Designing a helical minibinder against the clathrin coat assembly protein ap19 of Vairimorpha

The target is clathrin coat assembly protein ap19 from Vairimorpha, a small subunit of the adaptor machinery that helps load cargo into clathrin-coated vesicles. All the structures and outcomes described here are computed predictions; none of them has been measured in a laboratory.

Target sequence: MINKLLVFTENKETRIVRTYADTYTDDEIKEIILLEKDSNIIGDIIFKKFDDIYFCLVVKNENELYALGLINTLVETLNYKFPNLTDINFVYQFKEIYDIIDSMFVGGYVIQ

The site on the target combines two kinds of surface. One is greasy and largely aromatic: Val91, Tyr92 and Phe94 on a helix, with Tyr98 further along and Val17 on a neighbouring strand. The other is polar and charged: Arg15, Arg18 and Thr19 on or beside the strands, and Asp22 and Asp26 close by.

The binder is a minibinder of 79 residues, and two of its helices, the first and the third, face the target.

Starting design: SSSSESNEELEKELEKAEKEHLKAFNKFIKYLTKIEEMLPNESLDEVLGSKEGKEYQRALKEFEKSQDKLEEIMEKLSQ

Computed backbone of the complex, before any changes:
Amino acid sequence: MINKLLVFTENKETRIVRTYADTYTDDEIKEIILLEKDSNIIGDIIFKKFDDIYFCLVVKNENELYALGLINTLVETLNYKFPNLTDINFVYQFKEIYDIIDSMFVGGYVIQ
Amino acid sequence: SSSSESNEELEKELEKAEKEHLKAFNKFIKYLTKIEEMLPNESLDEVLGSKEGKEYQRALKEFEKSQDKLEEIMEKLSQ
């Protein structure tokens, strides 16, 4: 089960948030990840860095390699849609990116 | 502004609008985070009707407005 998707920059600015269940806060995740940058798995926190951007899934009862594969699929999808993907794409193309995320990750609710 | 506004003035306008757009985005994300944390315990209608939901909706509108302003300036620069 995916509890949270968080995408943030090296300077701790959130670019994507989707919370599907009660779990770690944005700040807790950022602090944990930035202390252990060379890892991809810290307990239930699965993450990968692409350029200056961290992509993170917080999971429960989920295979960690599967979760890491979801991160890779998300990044590949975004790079296909937005060639030369950078930080500003998450801001400028917010709606398109969240549509992609909502098509990939099954959540319990929709926010308009 | 005059009909012959310089690219230098438009570029200064763009820089200001980019800063405002990013600031509005960061505020919007903050409120999105807040209302998403409420949803396990409340219905979507309850969340969107709450004080937090109204702050979220206002922040979203301001972010969209700042994006419209950016697009306007970028269109002028492309002419």
């Amino acid at each position: 089960m995916i509890n949270k998707l968080l995408v943030f920059t090296e300077n701790k600015e959130t670019r994507i948030v989707r919370t599907y269940a009660d779990t770690y806060t944005d700040d807790e995740i950022k602090e944990i990840i930035l202390l252990e940058k060379d890892s991809n798995i810290i307990g239930d926190i699965i993450f990968k860095k692409f350029d200056d951007i961290y992509f993170c899934l917080v999971v429960k009862n989920e295979n960690e390699l599967y979760a890491l594969g979801l991160i890779n699929t998300l990044v590949e999808t975004l790079n296909y849609k937005f060639p030369n993907l950078t930080d500003i794409n998450f801001v400028y193309q917010f709606k398109e990116i969240y549509d992609i995320i909502d098509s990939m990750f099954v959540g319990g609710y929709v926010i308009q | 502004s005059s009909s012959s506004e310089s690219n230098e003035e438009l570029e200064k306008e763009l820089e200001k609008a980019e800063k405002e757009h990013l600031k509005a985005f960061n505020k919007f994300i903050k409120y999105l985070t807040k209302i998403e944390e409420m949803l396990p315990n409340e219905s979507l209608d309850e969340v969107l009707g709450s004080k937090e939901g109204k702050e979220y909706q206002r922040a979203l509108k301001e972010f969209e407005k700042s994006q419209d302003k950016l697009e306007e300036i970028m269109e002028k620069l492309s002419q």

In the starting model, Phe25, Phe28 and Leu32 of the first helix cover the greasy surface, while Asn26, Thr33 and Glu36 reach the polar groups. From the third helix, Phe63, Gln67 and Leu70 meet Phe94 and Tyr92. This design is the first reference. Each step is compared with the reference of the moment, which changes only when a step improves on it.

What happens when binder Phe28, on the first helix, is enlarged, Phe28 to Trp? The variant is a much poorer predicted binder, and the reference stays. Phe28 lies against target Phe94, one aromatic ring meeting another. With Trp the model no longer gives a trustworthy placement, so its new contacts cannot be read. Trp is aromatic too, so its extra bulk is the likelier problem.

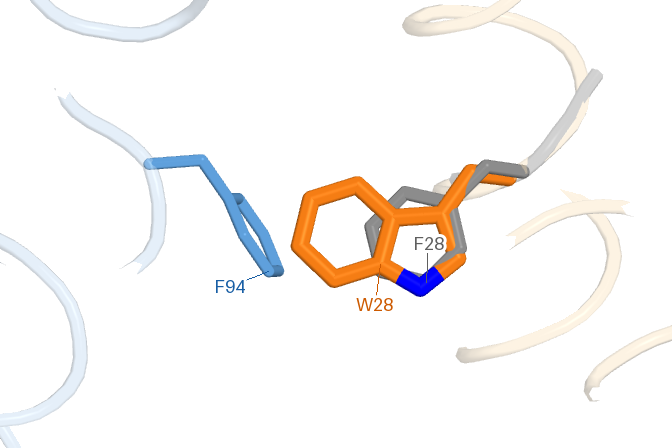
Close-up of Phe28 to Trp laid onto the earlier design's pose, with the old side chain gray, the new one orange and target Phe94 blue. Throughout, dashed lines are the polar contacts of just the one model drawn; the discussion ignores those that don't recur across predictions.

How does the first helix take a ring one position after His21, with Leu22 to Phe? This substitution is a much poorer predicted binder, so the reference is unchanged. Leu22 only grazes target Arg15 and Val91, at the edge of the contact area. The Phe variant has no dependable modelled placement; perhaps the larger ring does not fit where a modest leucine does.

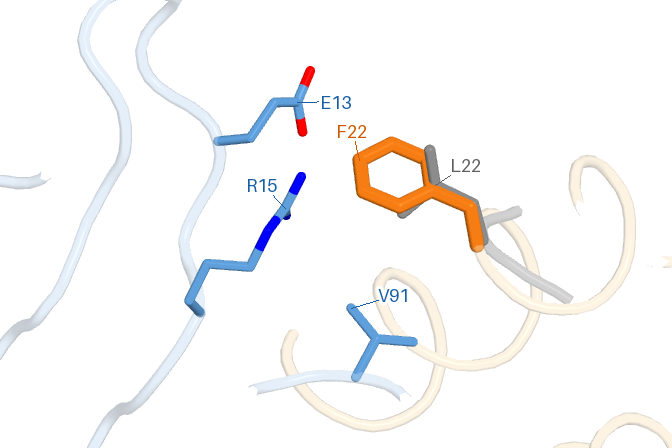
Close-up of Leu22 to Phe laid onto the earlier design's pose, with target Glu13, Arg15 and Val91.

What if a side chain in the middle of the first helix is cut short, Leu32 to Ala? The result is a much poorer predicted binder, and the reference holds. Leu32 sits against target Val17 and Tyr98, both of which offer greasy surface. Alanine keeps little of that side chain, and the model loses its confident placement. A loss of greasy contact is the probable reason.

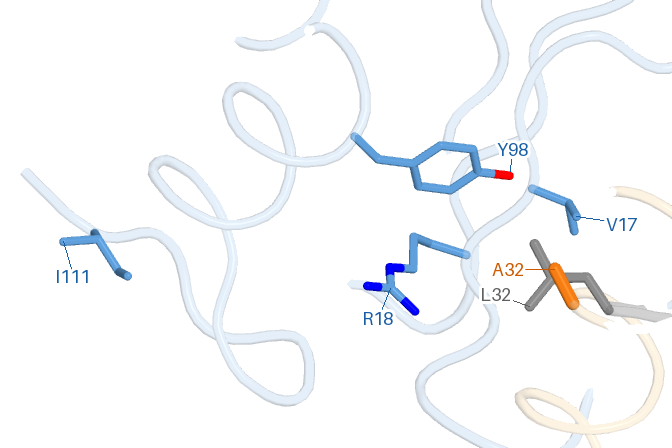
Close-up of Leu32 to Ala, with target Val17, Arg18, Tyr98 and Ile111.

Can the neighbouring stretch of the same helix carry an aromatic residue, Ile29 to Tyr? It is a poorer predicted binder, though the drop is less severe than a collapse, and the reference remains. Ile29 rests against target Thr14. For Tyr the model offers no reliable placement, so the contacts give no direct explanation; the added size and the polar hydroxyl may both be unwelcome.

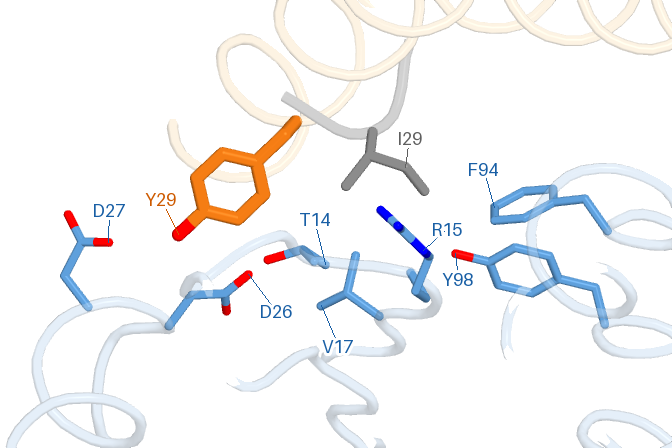
Close-up of Ile29 to Tyr, with target Thr14, Arg15, Val17, Asp26, Asp27, Phe94 and Tyr98.

What does removing a charge near the start of the interface do, Glu18 to Met on the first helix? The variant is a better predicted binder and becomes the new reference. Glu18 merely brushes target Tyr92, and Met18 makes no lasting contact of its own. Elsewhere, binder Glu71 on the third helix now lies against Tyr92. Why this should help is not clear from the contacts, although losing a charge beside an aromatic residue is a plausible part of it.

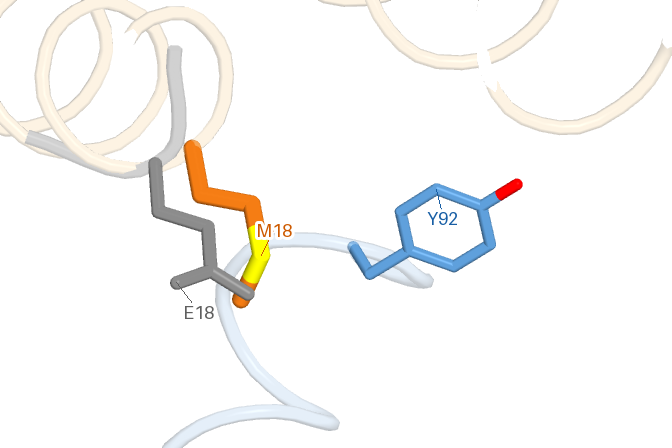
Close-up of Glu18 to Met, with target Tyr92.

With Met18 in place, does the third helix also accept a greasy residue, Glu71 to Met? This one is a poorer predicted binder, and the reference keeps Glu71. Glu71 touches target Tyr92, whereas Met71 finds no lasting partner, and binder Met74 also leaves Tyr92. Binder Ile35 and Leu39 gain contacts with target Tyr109 and Ile111, but these do not rescue the prediction. The weakened hold on Tyr92 probably matters more.

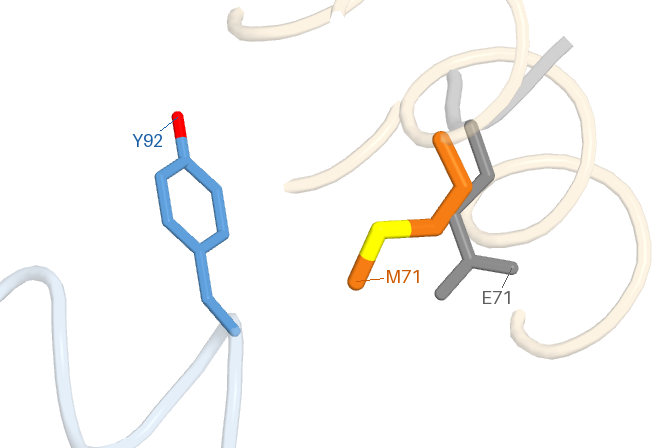
Close-up of Glu71 to Met, with target Tyr92.

What is the negative charge at position 36 worth, when Glu36 on the first helix becomes Gln? Here the variant is a much poorer predicted binder, and the reference is kept. Glu36 forms a salt bridge with target Arg18 and hydrogen-bonds to the backbone of Thr19. Gln36 still hydrogen-bonds to the target backbone, at Val17 and Thr19, and lies against Val17, but it has no charge to pair with Arg18. That missing pairing is a reasonable explanation.

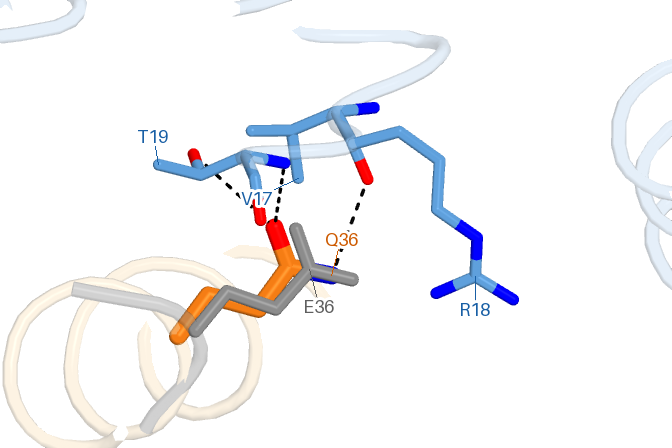
Close-up of Glu36 to Gln, with target Val17, Arg18 and Thr19.

Does a charge matter near the far end of the first helix, Asn41 to Asp? The variant is about as good a predicted binder as the reference, which therefore stays. Asn41 lightly touches target Asp22, and Asp41 has no steady contact at all. Two acids would be expected to repel each other, but with so little contact to lose, the effect may simply be too small to show.

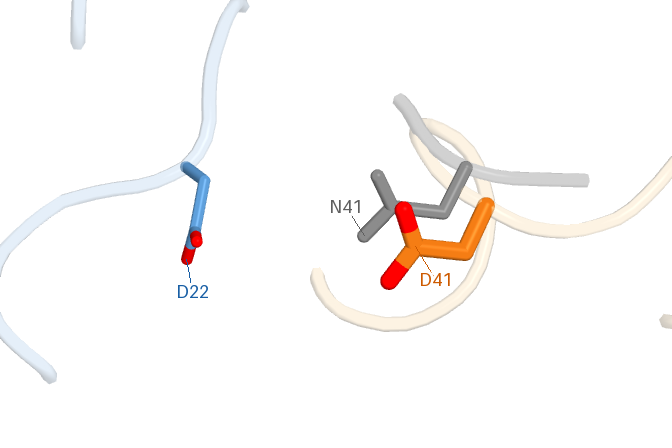
Close-up of Asn41 to Asp, with target Asp22.

And what follows from replacing the proline next door, Pro40 to Val? It is a better predicted binder, and Val40 is carried forward in a new reference. Pro40 rests against target Ala21; Val40 keeps that contact and adds one with Asp22. Valine is also more at home in a helix than proline, which may contribute to the gain.

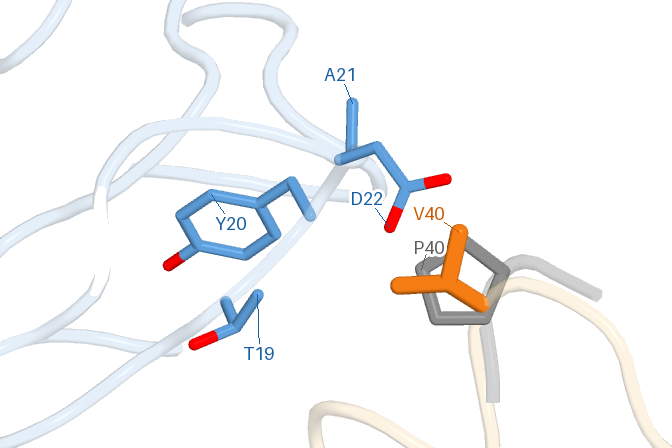
Close-up of Pro40 to Val, with target Thr19, Tyr20, Ala21 and Asp22.

What if two side chains are trimmed together, Thr33 to Ser on the first helix and Glu71 to Asp on the third? The pair is a better predicted binder and forms the new reference. Ser33 keeps the hydrogen bond to target Asp26 and now also touches Val17. Asp71 keeps both the hydrogen bond and the contact with Tyr92 that Glu71 had. Both shorter residues preserve the polar links, but the two substitutions arrive together, so neither can be credited alone.

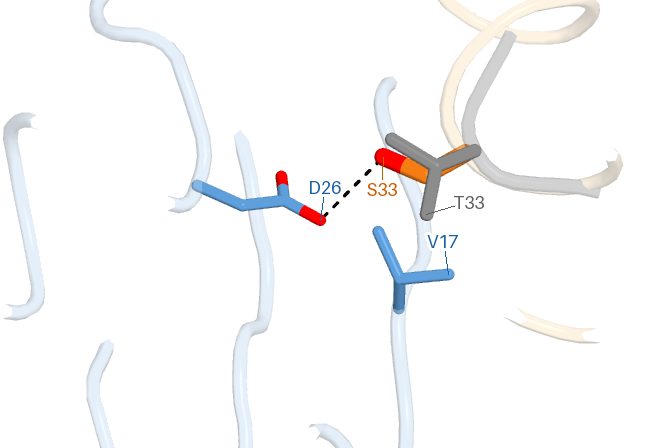
Close-up of Thr33 to Ser, with target Val17 and Asp26.

How does the first helix respond to a large ring and a lost charge at once, Ser33 to Trp with Glu36 to Gln? Together they make a much poorer predicted binder, and the reference is retained. Trp33 touches Val17, Thr25 and Asp26 and still hydrogen-bonds to Asp26; Gln36 bonds to the backbone of Val17, Arg18 and Thr19 but gives up the salt bridge with Arg18. More contacts do not bring a better prediction here, and this pair alone cannot show which substitution does the harm.

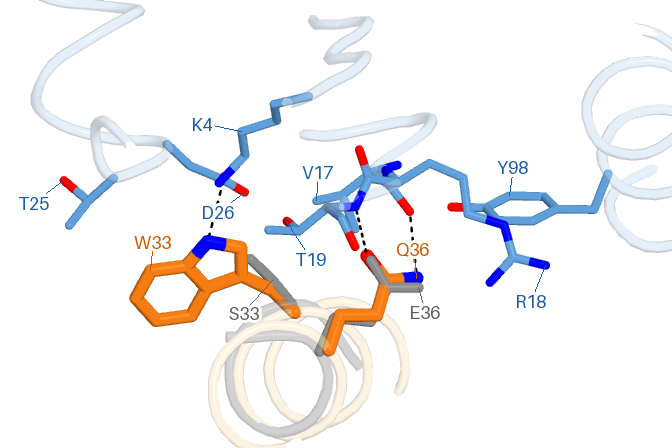
Close-up of Ser33 to Trp and Glu36 to Gln, with target Lys4, Val17, Arg18, Thr19, Thr25, Asp26 and Tyr98.

What if Ser33 is left alone, and only Glu36 to Gln is made in this reference? The variant is a predicted binder of roughly equal standing, so the reference does not change. The salt bridge with Arg18 goes, but Gln36 hydrogen-bonds to the backbone of Val17 and Thr19 and lies against Val17 and Arg18. Asn41 gains a hydrogen bond to Asp22, while Leu32 loses Val17 and Val40 loses Asp22. The new polar contacts may offset the losses. The same substitution is much poorer in the earlier reference, so its cost depends on its surroundings; its mildness here also points to Trp33 as the likelier source of trouble in the previous pair.

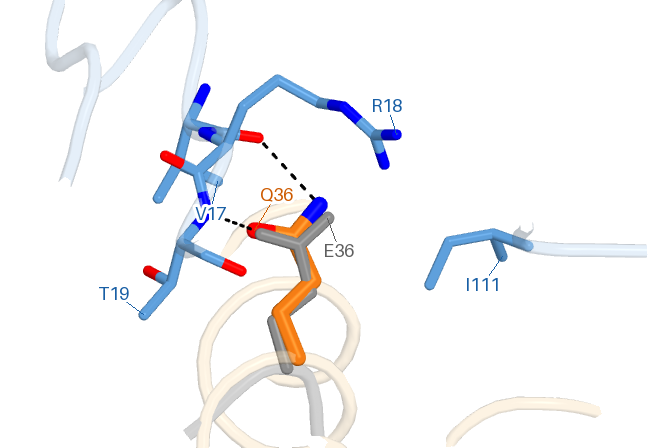
Close-up of Glu36 to Gln, with target Val17, Arg18, Thr19 and Ile111.

Does a ring at position 41 add anything to that, with Glu36 to Gln and Asn41 to His together? The pair is neither a clearly better nor a clearly poorer predicted binder, and the reference stands. His41 hydrogen-bonds to target Asp22 and rests against it, while Val40 loses its own contact with Asp22. Gln36 bonds to the backbone of Val17, Arg18 and Thr19. One contact with Asp22 may be replacing another, leaving little net change.

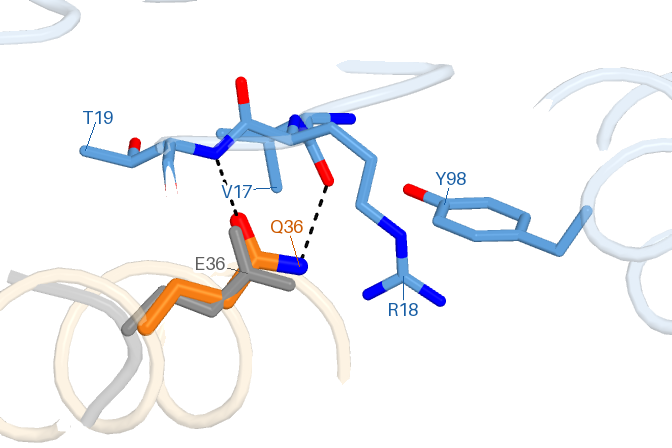
Close-up of Glu36 to Gln, with target Val17, Arg18, Thr19 and Tyr98.

Is target Tyr92 better met by a ring, with Gln67 to Tyr on the third helix? The variant is a poorer predicted binder, and Gln67 stays in the reference. Gln67 both touches Tyr92 and hydrogen-bonds to its backbone. Tyr67 keeps the touch but loses the hydrogen bond, and that loss is the simplest explanation.

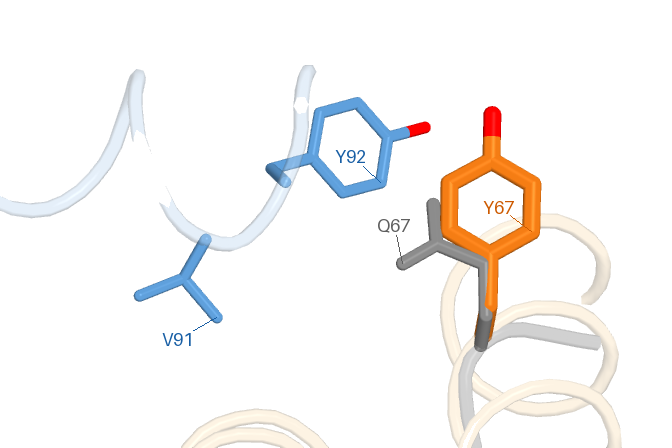
Close-up of Gln67 to Tyr, with target Val91 and Tyr92.

What do substitutions away from the contact surface do, Lys30 to His and Ile35 to Val, both on the first helix? The double variant is a predicted binder on a par with the reference, which is kept. Neither position has a steady contact with the target before or after, which fits the absence of a clear effect.

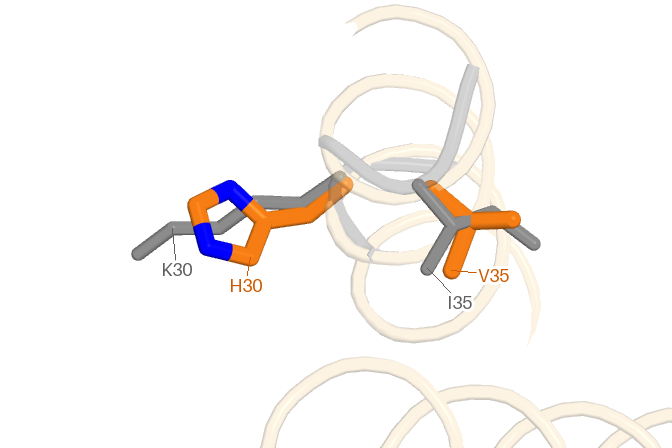
Close-up of Lys30 to His and Ile35 to Val, with no target residue close enough to be drawn.

Can a polar side chain stand in for the ring on the third helix, Phe63 to Gln? It is a poorer predicted binder, and the reference keeps Phe63. Phe63 lies against target Phe94, which Gln63 hardly reaches. Gln67 also loses its contacts with Tyr92, and His21 loses Val91; new contacts from Met18 to Tyr92 and Leu22 to Val91 do not make up for this. A polar group is probably a weak match for an aromatic ring.

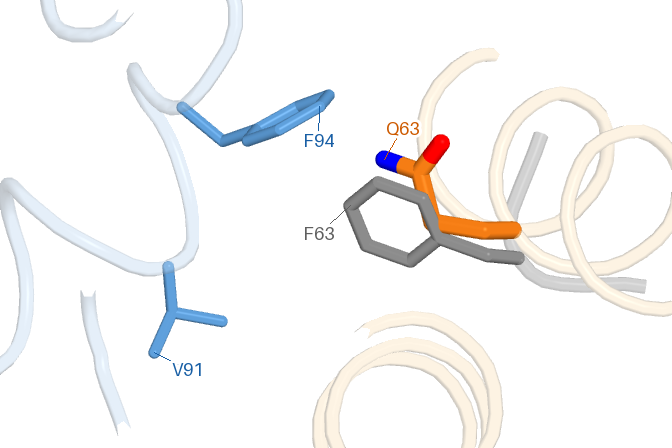
Close-up of Phe63 to Gln, with target Val91 and Phe94.

The best design overall is thus the reference that carries Met18, Ser33, Val40 and Asp71, and it is a far better predicted binder than the starting design.

Final design: SSSSESNEELEKELEKAMKEHLKAFNKFIKYLSKIEEMLVNESLDEVLGSKEGKEYQRALKEFEKSQDKLDEIMEKLSQ

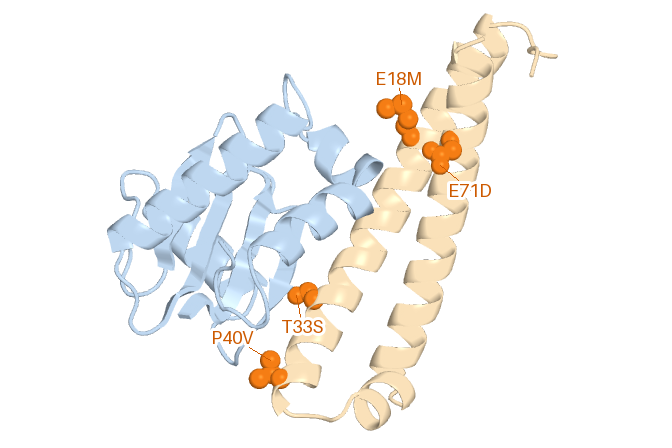
The whole final complex, target pale blue and binder pale orange, with the side chains that differ from the starting design shown as orange spheres.

What, then, does this target want from a binder? The predictions favor a greasy core of the right size. Phe28 and Phe63 both meet target Phe94: the first does not tolerate the larger Trp, the second does not tolerate the polar Gln. Leu32 needs its full length against Val17 and Tyr98, and Leu22 and Ile29 are better left aliphatic than made aromatic.

Around that core, small and well-matched polar groups do best. Gln67 should keep its hydrogen bond to the backbone of Tyr92. At position 71, an acid that bonds to Tyr92 is favored over Met; Asp is in the best design, but it came in together with Ser33, so its own share is unknown. Ser33 carries the same doubt, though a bulky Trp there looks harmful. Glu36 pairs with Arg18 and is the safer choice, since Gln is costly in one setting and neutral in another.

At the edges, Met is favored over Glu at position 18 and Val over Pro at position 40. Position 41 appears tolerant, as do positions 30 and 35, which do not touch the target. The main things to avoid are oversized rings in filled spots, shortened or polar side chains where the target is greasy, and the loss of a hydrogen bond in exchange for mere bulk.